# Substitutions in a minibinder against an archaeal Sm protein

The target was an Sm domain-containing protein from Archaea. Its binding site centred on an exposed β-strand edge, flanked by nonpolar side chains and an N-terminal helix, with charged residues around the rim. The binder, 69 residues long, met this site with a helix, strands and their connecting loops. All structures and binding effects were computed, and none was measured.

Target sequence: MEPSRKPLNVLSRSVNSYIIIKLKDGLEYRGVMTQCDGYMNIVLEGATEYLDGQPSTNYGNVFIRGNNILYIILDAKRQVPP

Starting binder sequence: QRLKRKAEYYKKALRSVEKTLRELGAESEEEMSKNLIIQFYPDDDEPPLFFDSFKEFKDFVEEFVKENQ

Co-folded model of the target and the binder:
Amino acid sequence: MEPSRKPLNVLSRSVNSYIIIKLKDGLEYRGVMTQCDGYMNIVLEGATEYLDGQPSTNYGNVFIRGNNILYIILDAKRQVPP
Amino acid sequence: QRLKRKAEYYKKALRSVEKTLRELGAESEEEMSKNLIIQFYPDDDEPPLFFDSFKEFKDFVEEFVKENQ
């Protein structure tokens, strides 16, 4: 079960786009990804933390370590209401 | 035992993706699959997997679960 695409190319093309990151502990962050690296670490700007589908905290910049990530939804063209 | 736990992990991820997409306004699987990419982390030491649609991710998870039940 090999990945179908080069991971760094896909993620790099999504820099400066709105993404959704779900962590393994159940927290979720939604914001604009401003940085990513080859070790799956991500910086979000304007990030809002969600728990159980409910917004809880607004952060400025959030650093997320890749080993905590369950999945990322990239390049959703849908506008997310504030 | 470890493969069964991995199957449960995959199922949890699938349910969470579906829930999140519905929260964003998707009403059907076809709407869930439009114009998105899912980057899924199958294990701490494995590279992420990329899916060009919700259906691809769902099919992958369901196949893995069937093979390891």

Each candidate was compared with its parent, the best design up to that point. Substituted residues always belong to the binder, and their contact partners to the target.

## Leu36 to lysine

The first candidate had lysine in place of Leu36, a loop residue that grazed target Ile73, Leu74 and Asp75. As a result, predicted affinity was gained, and this became the parent. Lys36 lay against Leu74 and made a backbone hydrogen bond with it, so the benefit probably came from better strand pairing rather than charge.

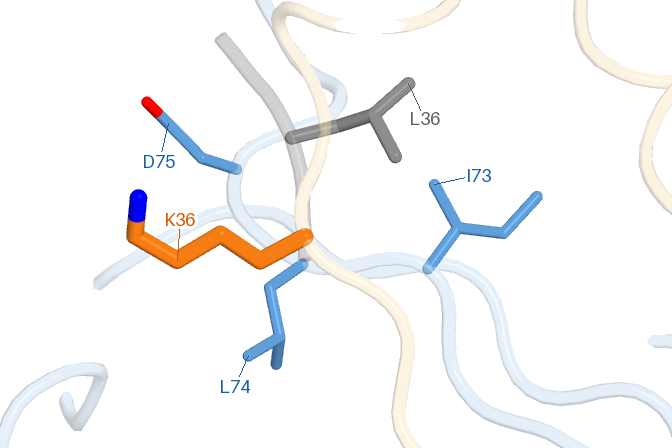
Lysine (orange) in place of Leu36 (gray), with target Ile73, Leu74 and Asp75 in blue. Each close-up shows one of several predicted models, with close polar atoms joined by dashes; only those that persist from model to model count as bonds in the text.

## Glu23 to serine, Phe50 to tyrosine

Serine went in place of Glu23, which brushed target Arg30 and Gly53, and tyrosine in place of Phe50, a strand residue resting on Lys6, Pro7 and Val10. The computed binding outcome was a wash, and the parent was kept. Ser23 hydrogen-bonded to Arg30 while Tyr50 retained only Val10, changes that may have offset each other.

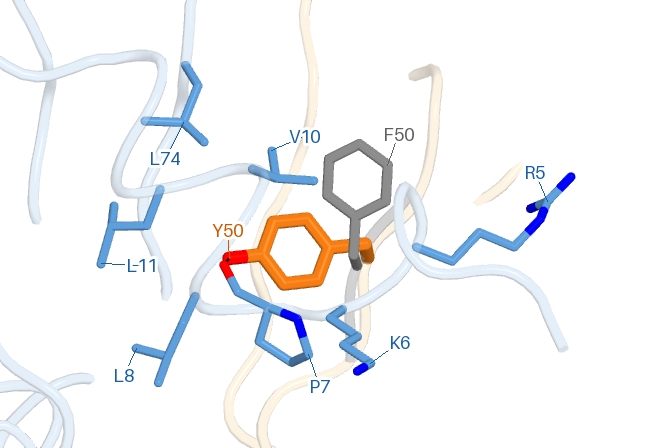
Tyrosine in place of Phe50, with target Lys6, Pro7 and Val10.

## Glu23 to serine, Leu24 to glutamate, Asn35 to tyrosine

Serine in place of Glu23 was combined with glutamate in place of Leu24 and tyrosine in place of Asn35. In the first helix, Leu24 had touched target Ile20. In the loop, Asn35 had met Ile73 and hydrogen-bonded to the backbone of Leu74 and Asp75. Modelled affinity came out ahead, and all three were carried forward.

Ser23 hydrogen-bonded to Arg30, and Tyr35 lay over Ile73 and Asp75. Glu24 formed salt bridges with Arg30 and Arg78 and a hydrogen bond with Tyr18, though it sat near the like-charged Asp75. A better match to the basic rim may have helped, but no substitution could be credited alone.

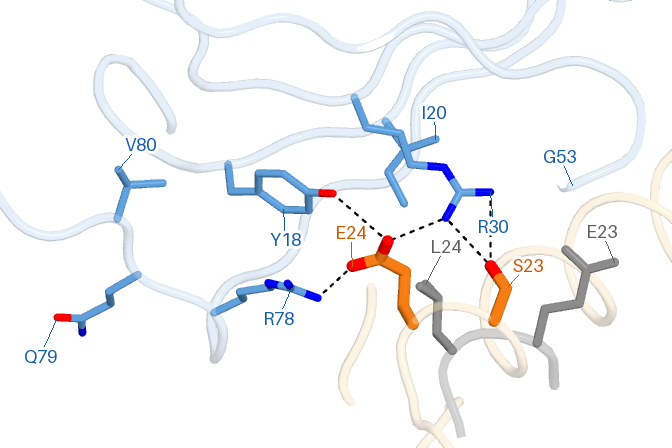
Glutamate in place of Leu24 and serine in place of Glu23, with target Tyr18, Ile20, Arg30 and Arg78.

## Ile38 to valine, Asp44 to glutamate, Pro48 to leucine

This candidate had valine in place of Ile38, glutamate in place of Asp44 and leucine in place of Pro48. Ile38, in the first strand, had paired with target Ile72 and reached Pro7 and Leu11. In the loop, Pro48 had met Pro7 and Met40, while Asp44 had no lasting partner. The design ended up a weaker predicted binder and was dropped.

Val38 kept the backbone pairing but lost Pro7 and Leu11, and binder Phe40 lost Ile72. Leu48 added Leu8, and Glu44 stayed free. Poorer nonpolar filling around the shorter valine was a plausible cause, although it was not tested separately.

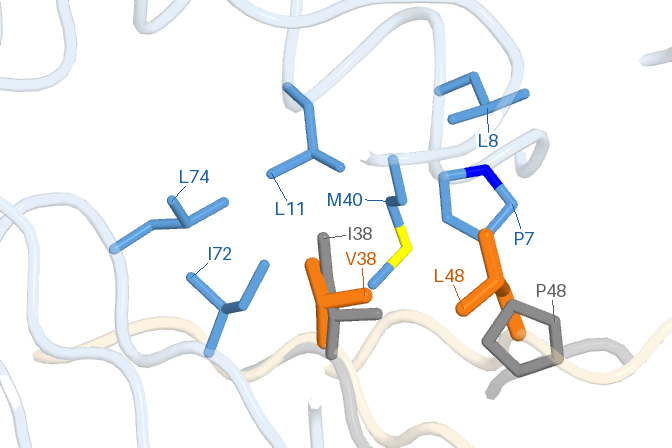
Valine in place of Ile38 and leucine in place of Pro48, with target Pro7, Leu11, Met40 and Ile72.

## Leu21 to tyrosine

Tyrosine went in place of Leu21, a helix residue resting against target Ile73. Much predicted affinity was lost, and the parent stayed. Tyr21 still reached Ile73, but the binder shifted, forming some new polar contacts while its Glu24 lost Arg78 and its Phe40 lost Met40. The ring was probably too bulky for the original arrangement.

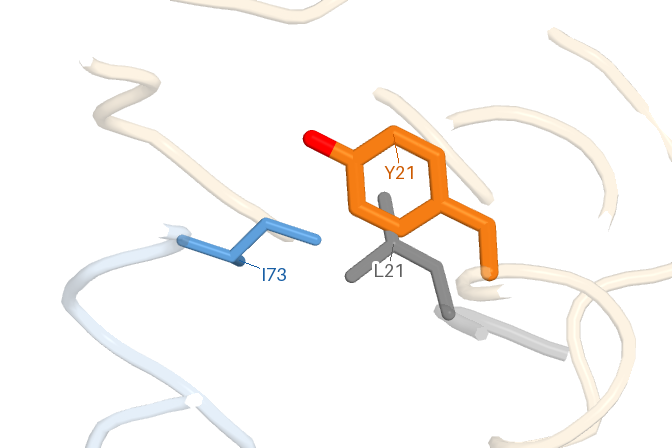
Tyrosine in place of Leu21, with target Ile73.

## Thr20 to tyrosine

Next came tyrosine in place of Thr20, which sat against target Ile20 and Ile73 and hydrogen-bonded to Glu28. The computed outcome was a loss in binding, and the substitution was discarded. Tyr20 kept both isoleucines but traded Glu28 for Arg30. Binder Leu21, Ser23 and Glu24 also gave up contacts, suggesting that the ring crowded the helix away.

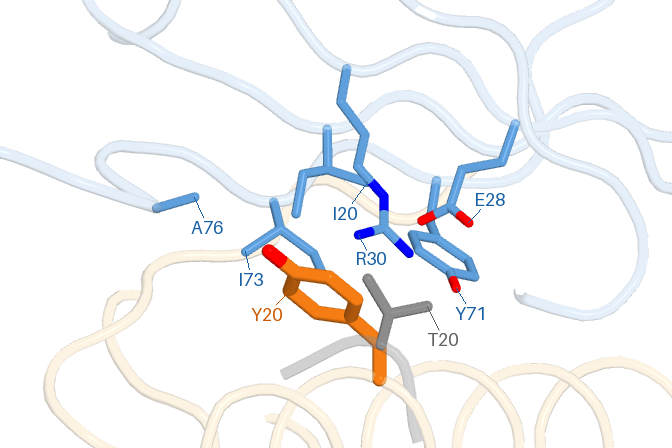
Tyrosine in place of Thr20, with target Ile20, Glu28, Arg30 and Ile73.

## Phe40 to tyrosine

Tyrosine was put in place of Phe40, a loop residue nestled among target Met40, Ile69, Leu70, Tyr71 and Ile72. Predicted affinity came out behind that of the parent, which was retained. Tyr40 preserved the backbone hydrogen bond to Leu70 but lost Met40, Tyr71 and Ile72. This nonpolar pocket probably accommodated a hydroxyl poorly, since burying one means stripping away its water.

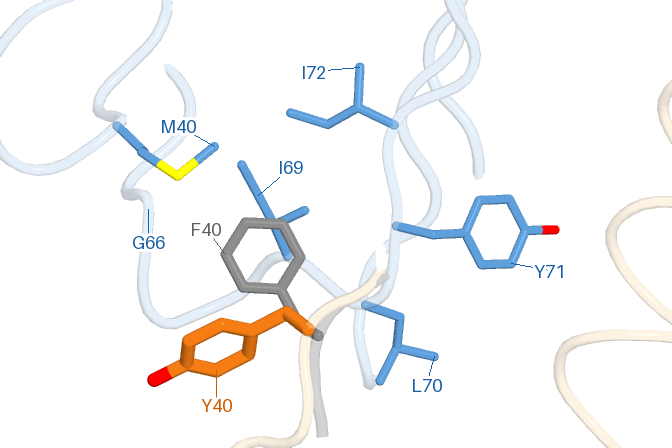
Tyrosine in place of Phe40, with target Met40, Ile69, Leu70 and Ile72.

## Glu24 to leucine, Phe40 to tyrosine

The same tyrosine in place of Phe40 was paired with leucine in place of Glu24, which had engaged target Tyr18, Ile20, Arg30 and Arg78. The design ended up a far weaker binder in the model and was set aside. Leu24 touched Ile20 and Ala76 without polar bonds, and the Tyr40 ring kept only Ile69. The loss exceeded that from Tyr40 alone, suggesting that leucine added a cost here.

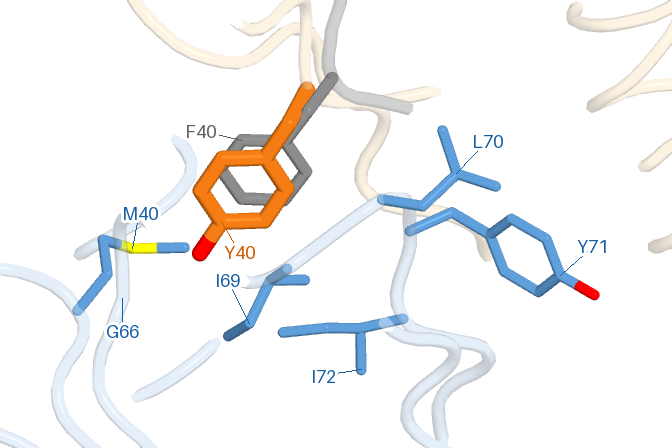
Tyrosine in place of Phe40, with target Met40, Ile69 and Leu70.

## Thr20 to serine, Leu21 to valine

Serine went in place of Thr20 and valine in place of Leu21, helix neighbours that both touched target Ile73. Predicted affinity was neither gained nor lost, and the parent stood. Ser20 kept the hydrogen bond to Glu28 but shed the nonpolar contacts, while Val21 still reached Ile73. This helix face seemed to tolerate shrinking better than enlargement.

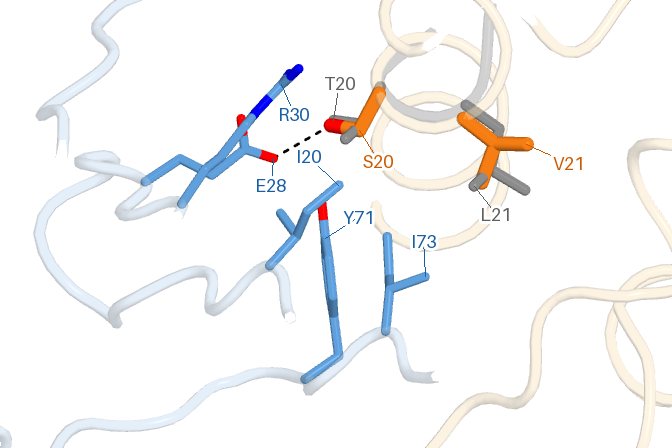
Serine in place of Thr20 and valine in place of Leu21, with target Ile20, Glu28 and Ile73.

## Thr20 to valine

Valine in place of Thr20 put a methyl group where a hydroxyl had bonded to target Glu28. The modelled binding outcome was a wash, so threonine stayed. Val20 held Ile20 and Ile73 without the hydrogen bond. Taken with the serine candidate, this suggested that either interaction could suffice if the residue remained small.

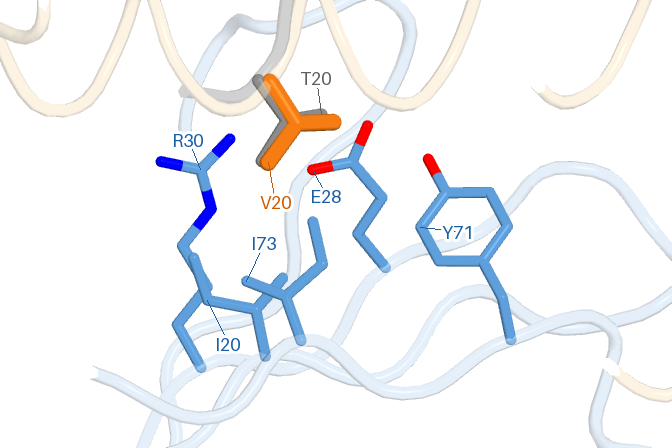
Valine in place of Thr20, with target Ile20, Glu28 and Ile73.

## Lys36 to methionine, Gln39 to tyrosine

This candidate had methionine in place of Lys36, the partner of target Leu74, and tyrosine in place of Gln39, which hydrogen-bonded to the Leu70 backbone. Computed affinity came out even, and neither was adopted. Met36 reproduced the lysine's contacts, again implying that charge mattered little there. Tyr39 leaned on Leu70 without the hydrogen bond, while binder Tyr9 lost touch with that residue.

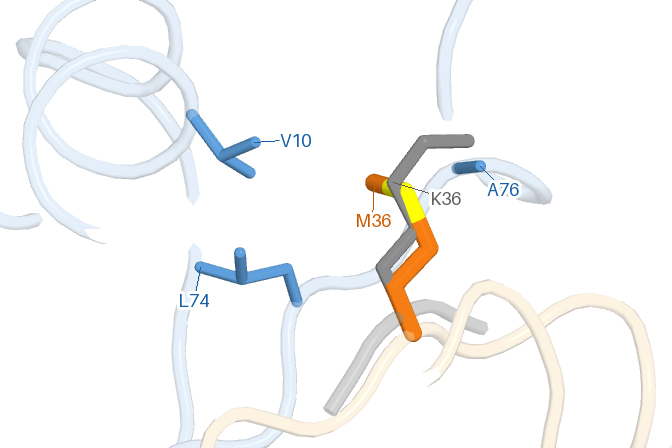
Methionine in place of Lys36, with target Val10, Leu74 and Ala76.

## Tyr41 to glutamine, Asp45 to lysine

Glutamine went in place of Tyr41 and lysine in place of Asp45, loop residues with no persistent target contact in the parent. Predicted affinity was gained, and both were carried forward. Gln41 only skimmed target Lys24, Lys45 remained free, and binder Glu24 lost its salt bridge to Arg78. The contacts did not explain the gain.

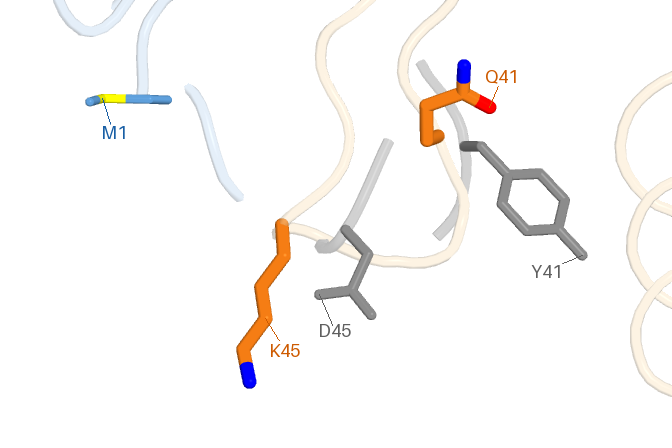
Glutamine in place of Tyr41 and lysine in place of Asp45, with target Met1.

## Tyr35 to arginine, Phe40 to valine

Arginine was put in place of Tyr35, which covered target Ile73 and Asp75, and valine in place of Phe40 in the nonpolar pocket. Against the parent, the computed binding outcome was a loss, and the pair was dropped. Arg35 approached the like-charged Lys77, Val40 fell short of Ile72, and binder Glu24 moved from Arg30 toward Lys77. Repulsion and an underfilled pocket could each have contributed.

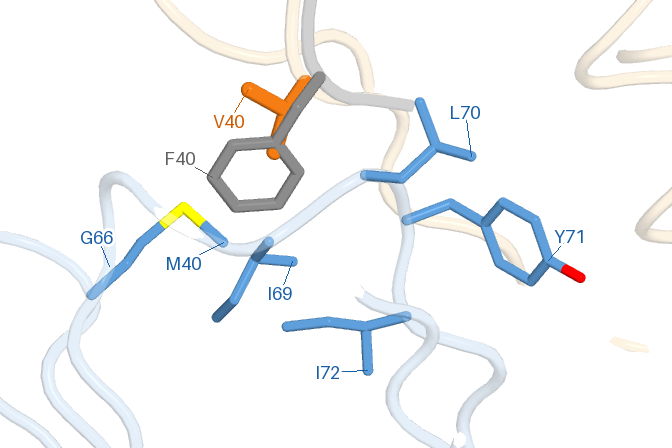
Valine in place of Phe40, with target Met40, Ile69, Leu70 and Ile72.

## Tyr35 to phenylalanine, Gln41 to proline, Pro47 to glutamate

These loop substitutions were phenylalanine in place of Tyr35, proline in place of Gln41 and glutamate in place of Pro47. Tyr35 had rested on target Ile73 and Asp75, while the others only brushed Lys24 and Ser4, respectively. Predicted affinity came out level, leaving the parent unchanged. Phe35 kept the ring's contacts and added Ala76, so the hydroxyl appeared dispensable. Neither Pro41 nor Glu47 engaged the target consistently.

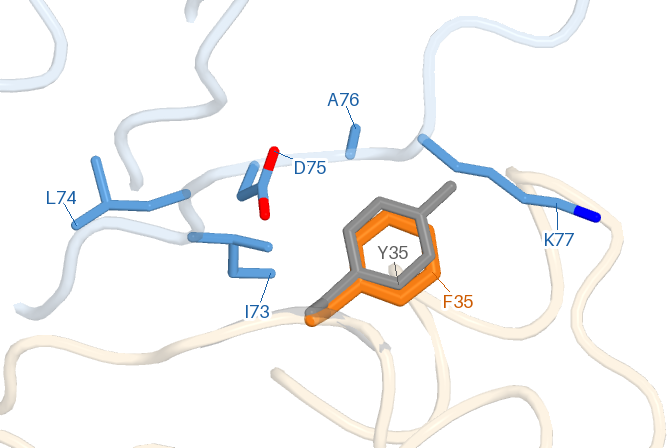
Phenylalanine in place of Tyr35, with target Ile73, Asp75 and Ala76.

## Glu24 to valine

Valine went in place of Glu24, which by now touched target Ile20, hydrogen-bonded to Tyr18 and formed a salt bridge with Arg30. The design ended up a stronger predicted binder and became the parent. Val24 gave up those interactions and touched only Gln79, so the contacts offered no clear explanation. The earlier salt bridges were apparently not essential, although the leucine result argued against a simple preference for nonpolar residues.

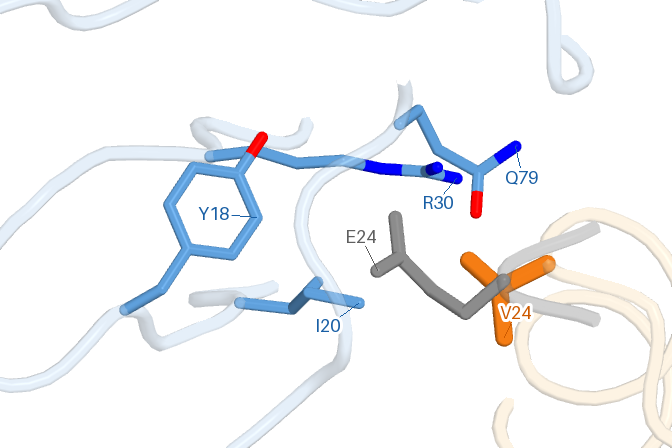
Valine in place of Glu24, with target Tyr18, Ile20, Arg30 and Gln79.

## Lys45 to aspartate, Phe50 to tyrosine

Aspartate went in place of the unengaged Lys45, and tyrosine in place of Phe50, which rested on target Val10. Modelled affinity was neither gained nor lost, and the parent was kept. Tyr50 touched Pro7 as well as Val10, while Asp45 found no partner. Unless the effects cancelled, the charge at position 45 mattered little.

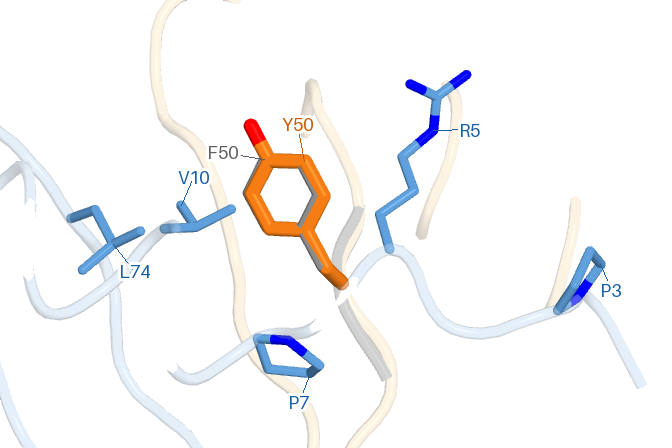
Tyrosine in place of Phe50, with target Pro7 and Val10.

## Pro42 to glutamate, Phe50 to tyrosine

Glutamate in place of Pro42, a loop residue without a regular partner, accompanied tyrosine in place of Phe50 beside target Val10. The predicted binding outcome was a gain, and both were kept.

Tyr50 lay against Arg5 and Val10, and Glu42 lightly touched Lys24. Elsewhere, binder Gln41 gained a backbone hydrogen bond to Lys24, Asp44 met Asn67, and Glu56 formed a salt bridge with Arg5. Since Tyr50 had brought no gain in its other pairings, replacing the rigid proline may have let the loop settle closer, but Glu42 was never tested alone.

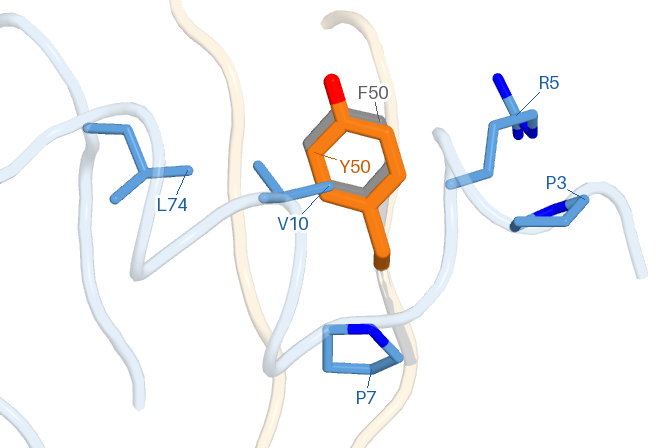
Tyrosine in place of Phe50, with target Arg5, Pro7 and Val10.

## The resulting design

This last candidate was the best overall, with predicted binding far ahead of the start. It carried Ser23, Val24, Tyr35, Lys36, Gln41, Glu42, Lys45 and Tyr50.

Final binder sequence: QRLKRKAEYYKKALRSVEKTLRSVGAESEEEMSKYKIIQFQEDDKEPPLYFDSFKEFKDFVEEFVKENQ

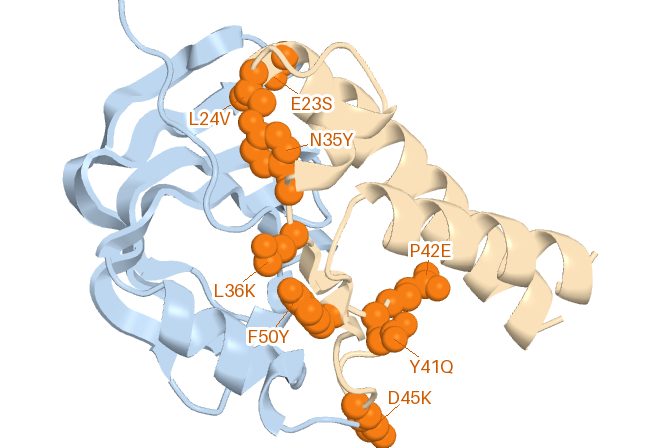
The final complex, with the target pale blue, the binder pale orange and side chains that differ from the start as orange spheres.

## What the target wanted from a binder

The predictions favored backbone pairing from binder positions 36, 38 and 40 to target Leu74, Ile72 and Leu70, supported by well-fitted nonpolar side chains. That meant phenylalanine at 40, probably isoleucine at 38, and an aromatic ring at 35 over target Ile73. Lysine or methionine served at 36.

On the binder helix, they favored a small residue at 20, an aliphatic one at 21 and valine at 24, with serine at 23 able to bond to target Arg30. At the edges, the best design placed polar residues at 41 and 42 near target Lys24 and tyrosine at 50 against the target's N-terminal helix, though these were supported only in combinations.

The clearest things to avoid were bulky rings at binder positions 20 and 21 and a hydroxyl on the ring at 40. Valine at 38 or 40, leucine at 24 and a positive charge at 35 near target Lys77 were also suspect, each having appeared in a combination predicted to bind more weakly.